Scientist: This site on ACR mixes exposed hydrophobic side chains with charged groups and loop backbone. How does a nanobody cover the greasy parts without leaving polar groups unpaired?

The target sequence is: MRTWRDGDGTLTVDTKSEAEPGARAREVPLRIAASYRARTKGLLGRDGIEGAMMLTPCGSVHTFRMRFPIDVAYLDRKFRVLAVTTMKPGRLGLPRLRARHVVEAEAGAMERWGVRPGVRLELKAASATAP

The starting nanobody is: EVQLVESGGGLVQAGGSLRLFCAASGFTISNYNIAWLRQAPGKRREWVALIFTDGVAYYADSVKDRFTISRDNAKNTVSLQMNSLKPEDTAIYFCARYPGFAFDLWGQGTQVTVSS

Modelled complex:
């Protein structure tokens, strides 16, 4: 069983429907929120986000007290996208029983990255740097 | 060992009022955000109200101005006052803990039936 820790990582989007050479996989900088505190905080207190944030485990998203809209991708245990939605501030998303992970990004980013239902995402934690 | 238990459900005429209670055991409810959700037969579960630990509350548009969520820390409960009830409010009502990323503890639910 994979155990995630707070930290940085990389999100890779595998869109096999892409026919364009050299556009195989898009790599996106990732922040991982796995602790109770990090998942509770999410993107609160920010004016925007570069790249993506994964909350894991996570099955529900709210945007109360947020200052900007976000795109939200809900993922199953195997990191396949179940749904993508754009949430304005001041919203509570529906509970999603199959969701195990959530990826958040700036509004519009999921479309630009090709993140849509059925797509499998690859999420890798950055290796710890030895002291 | 930790539980949430809903009570106060029942049958009520349209236009009437009902108060639901969500009682916590095994933990201090005032340290957690608490939500009320509901599920009507054949429908998806939907959120109704959410109260944060600092007492700020939010409501779904369909119940705003008719429902009020509040805390009673002395009794270790959260309540939902439901006024101006409509047949569309008929559902099983659940309370749940909501740290902001999942509903991590659920009650068993209490039935509310609003007759026309």
């Amino acid at each position: 069983m994979r155990t995630w820790r707070d930290g940085d990582g990389t999100l890779t989007v595998d869109t096999k429907s892409e026919a364009e050479p050299g556009a195989r996989a898009r790599e996106v900088p990732l922040r991982i929120a796995a602790s109770y505190r990090a998942r509770t905080k999410g993107l609160l207190g920010r004016d925007g986000i570069e790249g993506a944030m994964m909350l894991t485990p996570c099955g529900s998203v709210h945007t109360f007290r947020m200052r900007f809209p976000i795109d939200v991708a809900y993922l199953d245990r195997k990191f396949r996208v179940l749904a993508v939605t754009t949430m304005k501030p001041g919203r509570l998303g529906l509970p999603r029983l199959r969701a195990r992970h959530v990826v958040e990004a700036e509004a519009g980013a999921m479309e630009r990255w090709g993140v849509r239902p059925g797509v499998r995402l690859e999420l890798k934690a950055a290796s710890a740097t030895a002291p | 060992e930790v539980q949430l238990v809903e009570s106060g459900g029942g049958l009520v005429q349209a236009g009437g009022s009902l108060r639901l209670f969500c009682a916590a055991s095994g933990f201090t409810i005032s340290n957690y955000n608490i939500a009320w959700l509901r599920q009507a037969p054949g429908k998806r579960r939907e959120w109704v109200a959410l109260i944060f630990t600092d007492g700020v509350a939010y409501y779904a548009d369909s119940v705003k101005d008719r429902f009020t969520i509040s805390r009673d820390n002395a009794k270790n409960t959260v309540s939902l006052q439901m006024n101006s009830l409509k047949p569309e409010d008929t559902a099983i009502y659940f309370c749940a803990r909501y740290p902001g990323f999942a509903f991590d503890l659920w009650g068993q639910g209490t039935q509310v039936t609003v007759s026309s």

Colleague: Every structure and outcome here is computed by a model, not measured in the lab. Numbering runs sequentially along each chain, not by an antibody scheme. Initially, the binder's CDR2 and framework W47 gather around target F64 and R65, while CDR3 reaches target Y36 and the loop around S60.

Scientist: Is the first round's Y98Q/F101W, in CDR3, favourable for binding?

Colleague: It's predicted to be strongly unfavourable. Binder Y98 starts against target S60, H62 and L92, and F101 against target Y36, R39, T40 and C58. The mutant has no reliable pose, so lost packing and added bulk are both suspects.

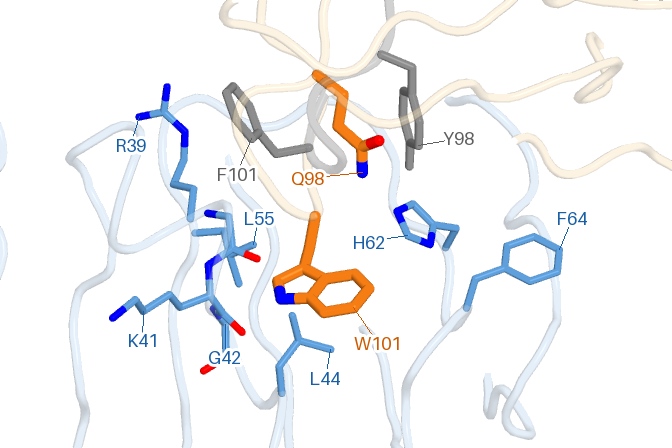
Y98Q/F101W near target R39, T40, H62 and F64, with old side chains gray, new ones orange and target residues blue. Dashes in these pictures mark polar contacts in a single prediction; the description keeps to bonds found in a majority of the models.

Scientist: Suppose we introduce Y58F/F101Y. Does binding drop?

Colleague: Yes, it's predicted to drop. One hydroxyl leaves CDR2 position 58, which rests on target F64, and another appears in CDR3. Without a trustworthy pose, I can't blame either mutation.

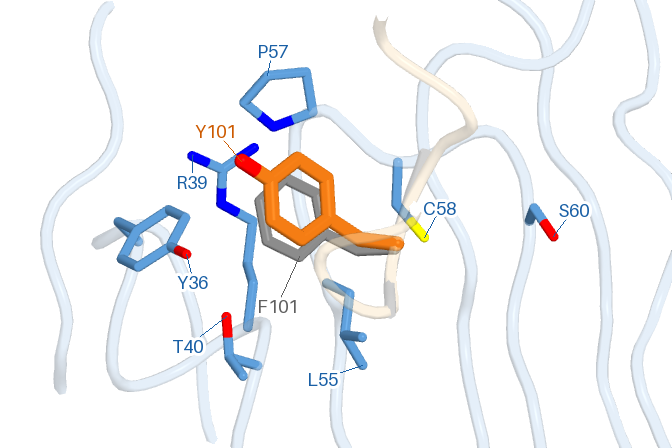
F101Y with target Y36, R39, T40 and S60.

Scientist: Does G100A help, or is it a liability?

Colleague: It's a predicted liability. Binder G100 only grazes target S60, V61 and H62, yet alanine leaves the pose uncertain. Perhaps CDR3 needs glycine's backbone freedom.

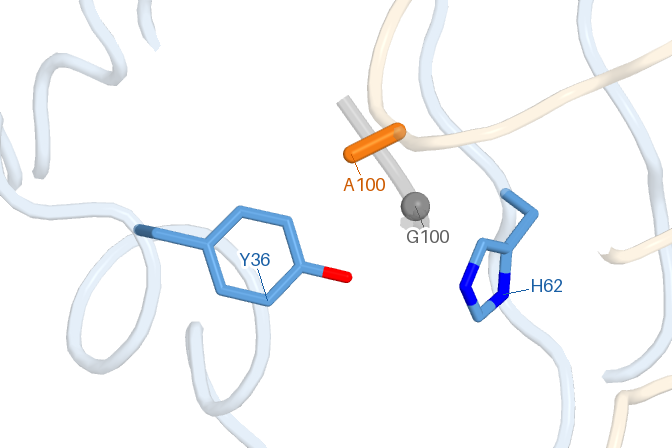
G100A with target Y36 and H62.

Scientist: Is F103Q a neutral change?

Colleague: No, it brings a large predicted gain and becomes the incumbent. The CDR3 phenylalanine lay against target S60 and P95. In a shifted pose, glutamine hydrogen-bonds to the backbone of target G59 and S60 through both side chain and main chain. Its amide probably satisfies that loop as a phenyl ring cannot.

Binder F101, which previously paired with that backbone, leaves target Y36 and R39. It now pairs with target H62's backbone and touches L44 and M66.

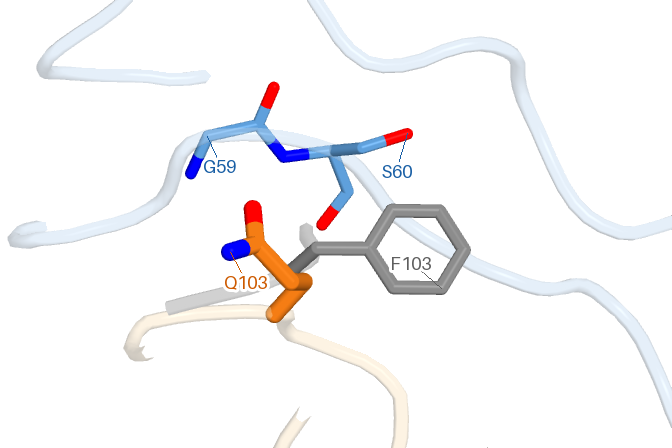
F103Q with target G59 and S60, the old binder laid onto the new pose.

Scientist: Can you tell me whether G100Y damages that interface?

Colleague: Yes, predicted binding suffers badly. Binder G100 had a backbone hydrogen bond with target H62. Tyrosine pairs with target G59 and S60 instead, the pose moves, and binder F101 loses target L44 and its H62 bond. Together with alanine, that suggests a side chain fits poorly here.

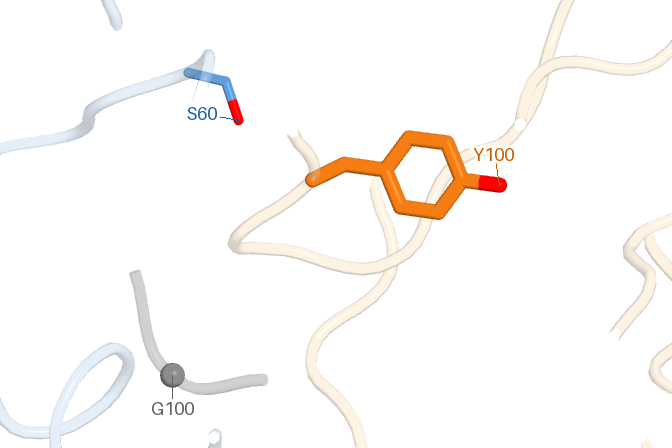
G100Y with target S60, the old binder laid onto the new pose.

Scientist: Would you call F52L/F101Y favourable or unfavourable?

Colleague: Favourable in the predictions, so both mutations join the incumbent. In CDR2, leucine keeps target R65 but gives up the phenylalanine's contacts with H62 and F64. Binder Y101 retains its predecessor's contacts, adds target G42, L43, L55 and V61, and hydrogen-bonds to target E104 and the L43 backbone.

That pocket seems suited to a ring with a polar tip, though the mutations share the credit. The earlier F101Y had a different partner mutation and preceded the shift in pose, which may explain the contrast.

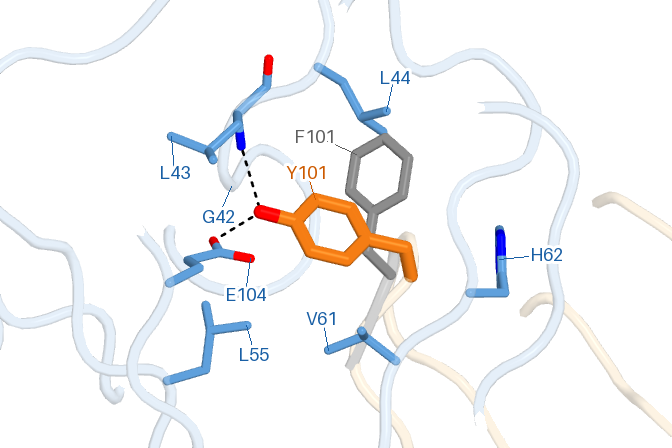
F101Y with target G42, L43, L44, L55, V61, H62 and E104.

Scientist: If we add Y32D/P99A, does binding fall?

Colleague: No, it's predicted to stay about level, and the incumbent stands. Both positions, in CDR1 and CDR3, still touch target Y36. Aspartate adds a hydrogen bond to it while binder N31 loses its own, possibly an even trade.

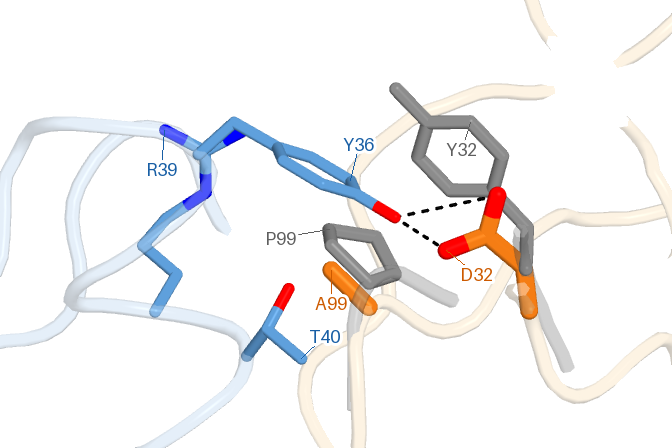
Y32D/P99A with target Y36, R39 and T40.

Scientist: Is L52Y/Y98L an improvement or a liability?

Colleague: A serious liability, the model predicts. Binder L52 sat against target R65, and Y98 against target V61 and H62. No dependable pose emerges. Since phenylalanine was accommodated at 52, I suspect losing the ring at 98, but neither mutation is isolated.

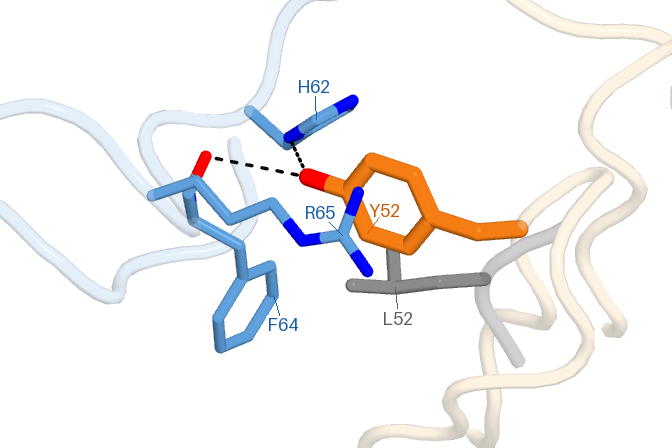
L52Y with target H62, F64 and R65.

Scientist: Is Y32I/D104E neutral for binding?

Colleague: Yes, roughly neutral as modelled, so it isn't kept. Isoleucine touches target Y36 as tyrosine did. In CDR3, binder D104 had a salt bridge with target R39, whereas the longer glutamate finds no lasting partner. The pose shifts, and new packing by binder R97 and Y98 may compensate.

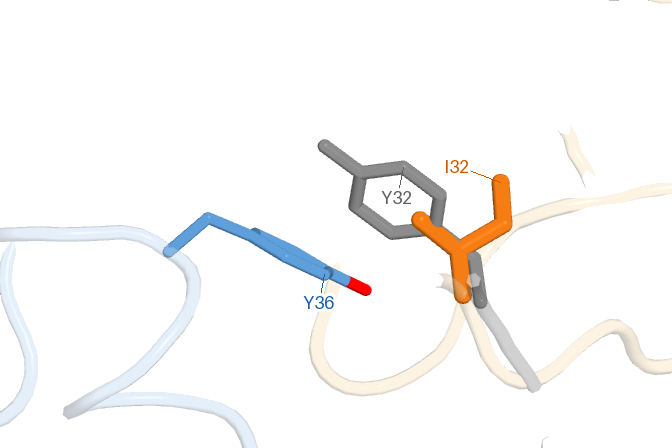
Y32I with target Y36.

Scientist: Would L52D harm the interface?

Colleague: Yes, predicted binding suffers severely. Binder L52 leans on target R65, so an acid might look attractive, but the model finds no convincing pose. Binder D54 already pairs with that arginine. Position 52 probably serves as a nonpolar support, as both leucine and phenylalanine can.

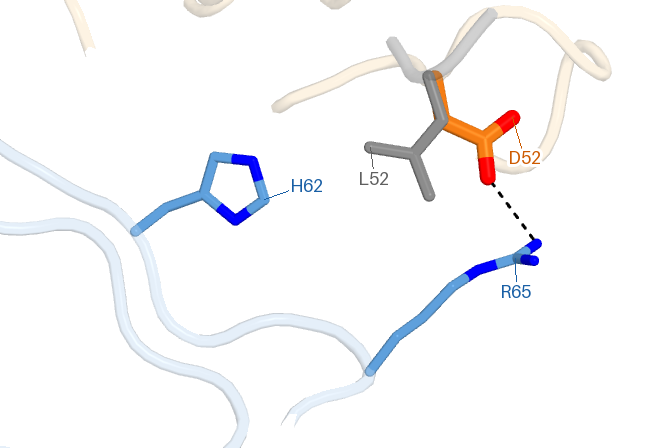
L52D with target H62 and R65.

Scientist: Which way does Y58S take binding?

Colleague: The prediction is strongly unfavourable, with no settled pose. Binder Y58 lay against target F64, and serine is probably too small to cover it. The earlier Y58F kept the ring and also lost, in a pair, so the hydroxyl might matter too.

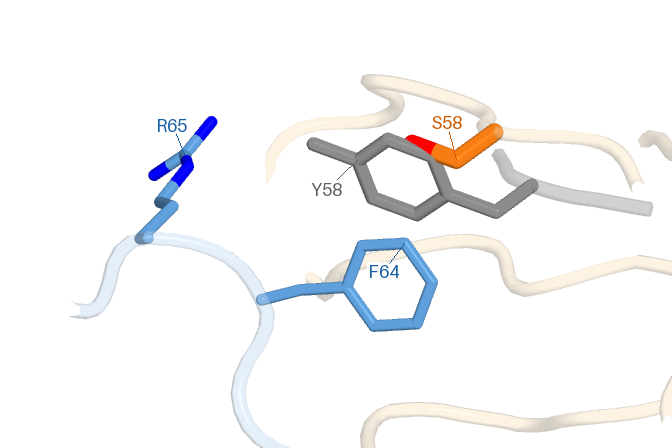
Y58S with target F64 and R65.

Scientist: Assume Y32L/D54W goes in. Should binding drop?

Colleague: Yes, it's predicted to drop sharply. Leucine still touches target Y36. Tryptophan trades CDR2's salt bridge with target R65 for simple packing, and binder L52 loses that arginine too. Other replacements at 32 appeared in neutral pairs, so D54W is the likelier cause, though unproven.

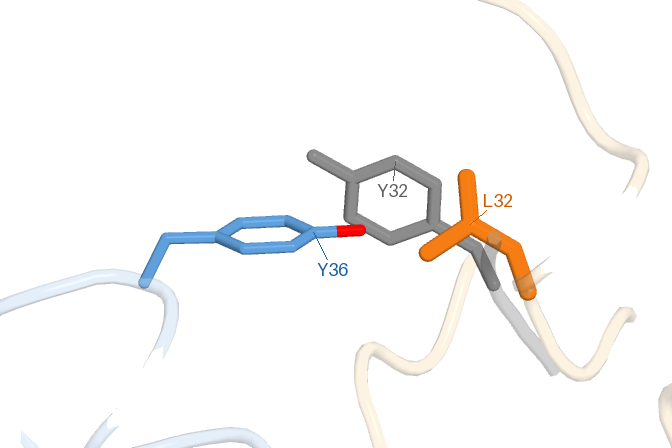
Y32L with target Y36.

Scientist: Does L50I/Y98Q improve things or set them back?

Colleague: It's a major predicted setback. In CDR2, isoleucine keeps leucine's contacts with target H62 and F64. Glutamine leaves target V61 and H62 and hydrogen-bonds to target Y36 and S60. The pose shifts, breaking the bonds from binder G100 to target H62 and binder Y101 to target L43. The ring at 98 may brace CDR3, although it is never replaced alone.

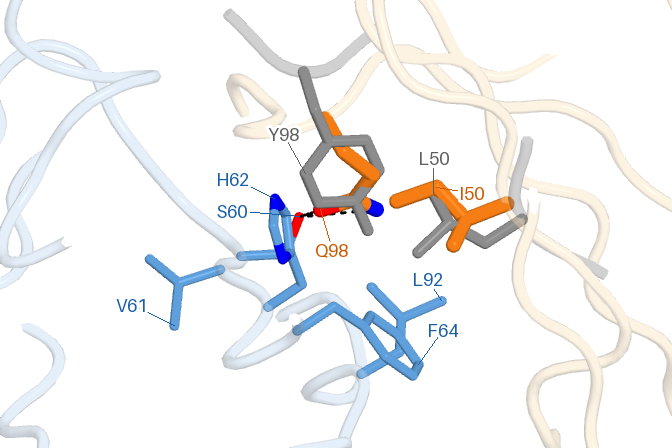
L50I/Y98Q with target S60, V61, H62, F64 and L92.

Scientist: Is Y101L neutral?

Colleague: No, it's predicted to be highly detrimental. Leucine keeps the backbone pairing with target H62 and still touches L44 and M66. It loses the tyrosine's other packing and its hydrogen bonds to target L43 and E104. This single mutation shows tyrosine matters in the model, without separating ring from hydroxyl.

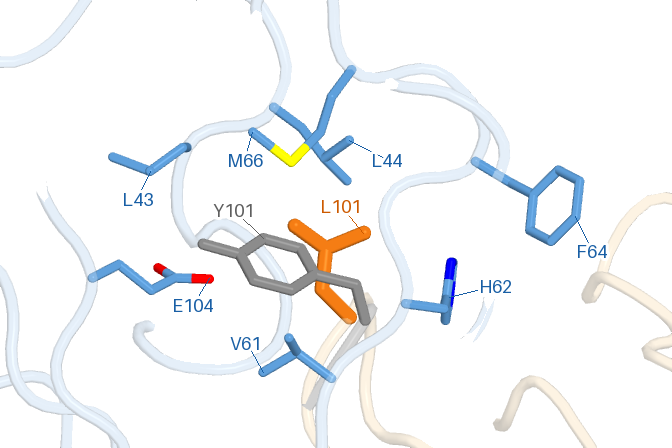
Y101L with target L43, L44, V61, H62, M66 and E104.

Scientist: Does N31G/P99A damage the interface?

Colleague: No, predicted binding benefits, and both mutations are kept. In CDR1, glycine preserves asparagine's backbone hydrogen bond with target Y36, which needs no side chain. Alanine keeps proline's contact with target Y36 and adds R39. P99A also appeared in a neutral pair, so the credit is unclear, and these small contact changes hardly explain the gain.

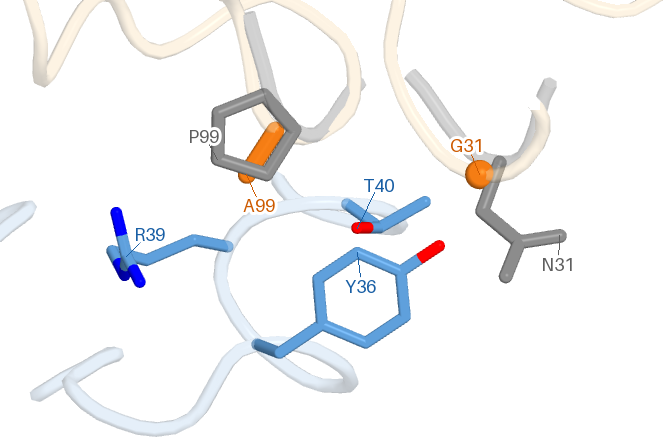
N31G/P99A with target Y36, R39 and T40.

Scientist: Which design comes out best overall?

Colleague: That one, carrying N31G/F52L/P99A/F101Y/F103Q. Its modelled interface is confident, and its predicted binding is far better than the start's.

Its sequence is: EVQLVESGGGLVQAGGSLRLFCAASGFTISGYNIAWLRQAPGKRREWVALILTDGVAYYADSVKDRFTISRDNAKNTVSLQMNSLKPEDTAIYFCARYAGYAQDLWGQGTQVTVSS

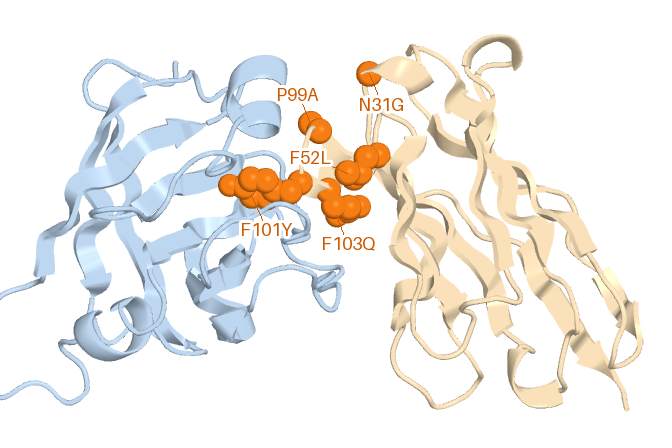
The final complex, with the target pale blue, the binder pale orange and side chains that differ from the start as orange spheres.

Scientist: So what does this target want from a binder?

Colleague: The predictions favor a CDR3 that satisfies the target's loop backbone. That means glutamine at 103 against target G59 and S60, glycine at 100 beside target H62, and tyrosine at 101 filling the pocket and bonding to target L43 and E104. Tyrosine at 98 appears to support that arrangement.

In CDR2, they favor tyrosine at 58 against target F64, and a nonpolar residue at 52 with aspartate at 54 for target R65. Framework L37, R44, R45, W47 and W106 cover the target's hydrophobic stretch from L92 to L97, though none is varied. Around target Y36, small residues at binder 31 and 99 work together, and 32 seems permissive.

They argue against a side chain at 100, leucine at 101, an acid at 52 and serine at 58. On weaker evidence from paired mutations, avoid removing the ring at 98 or the charge at 54.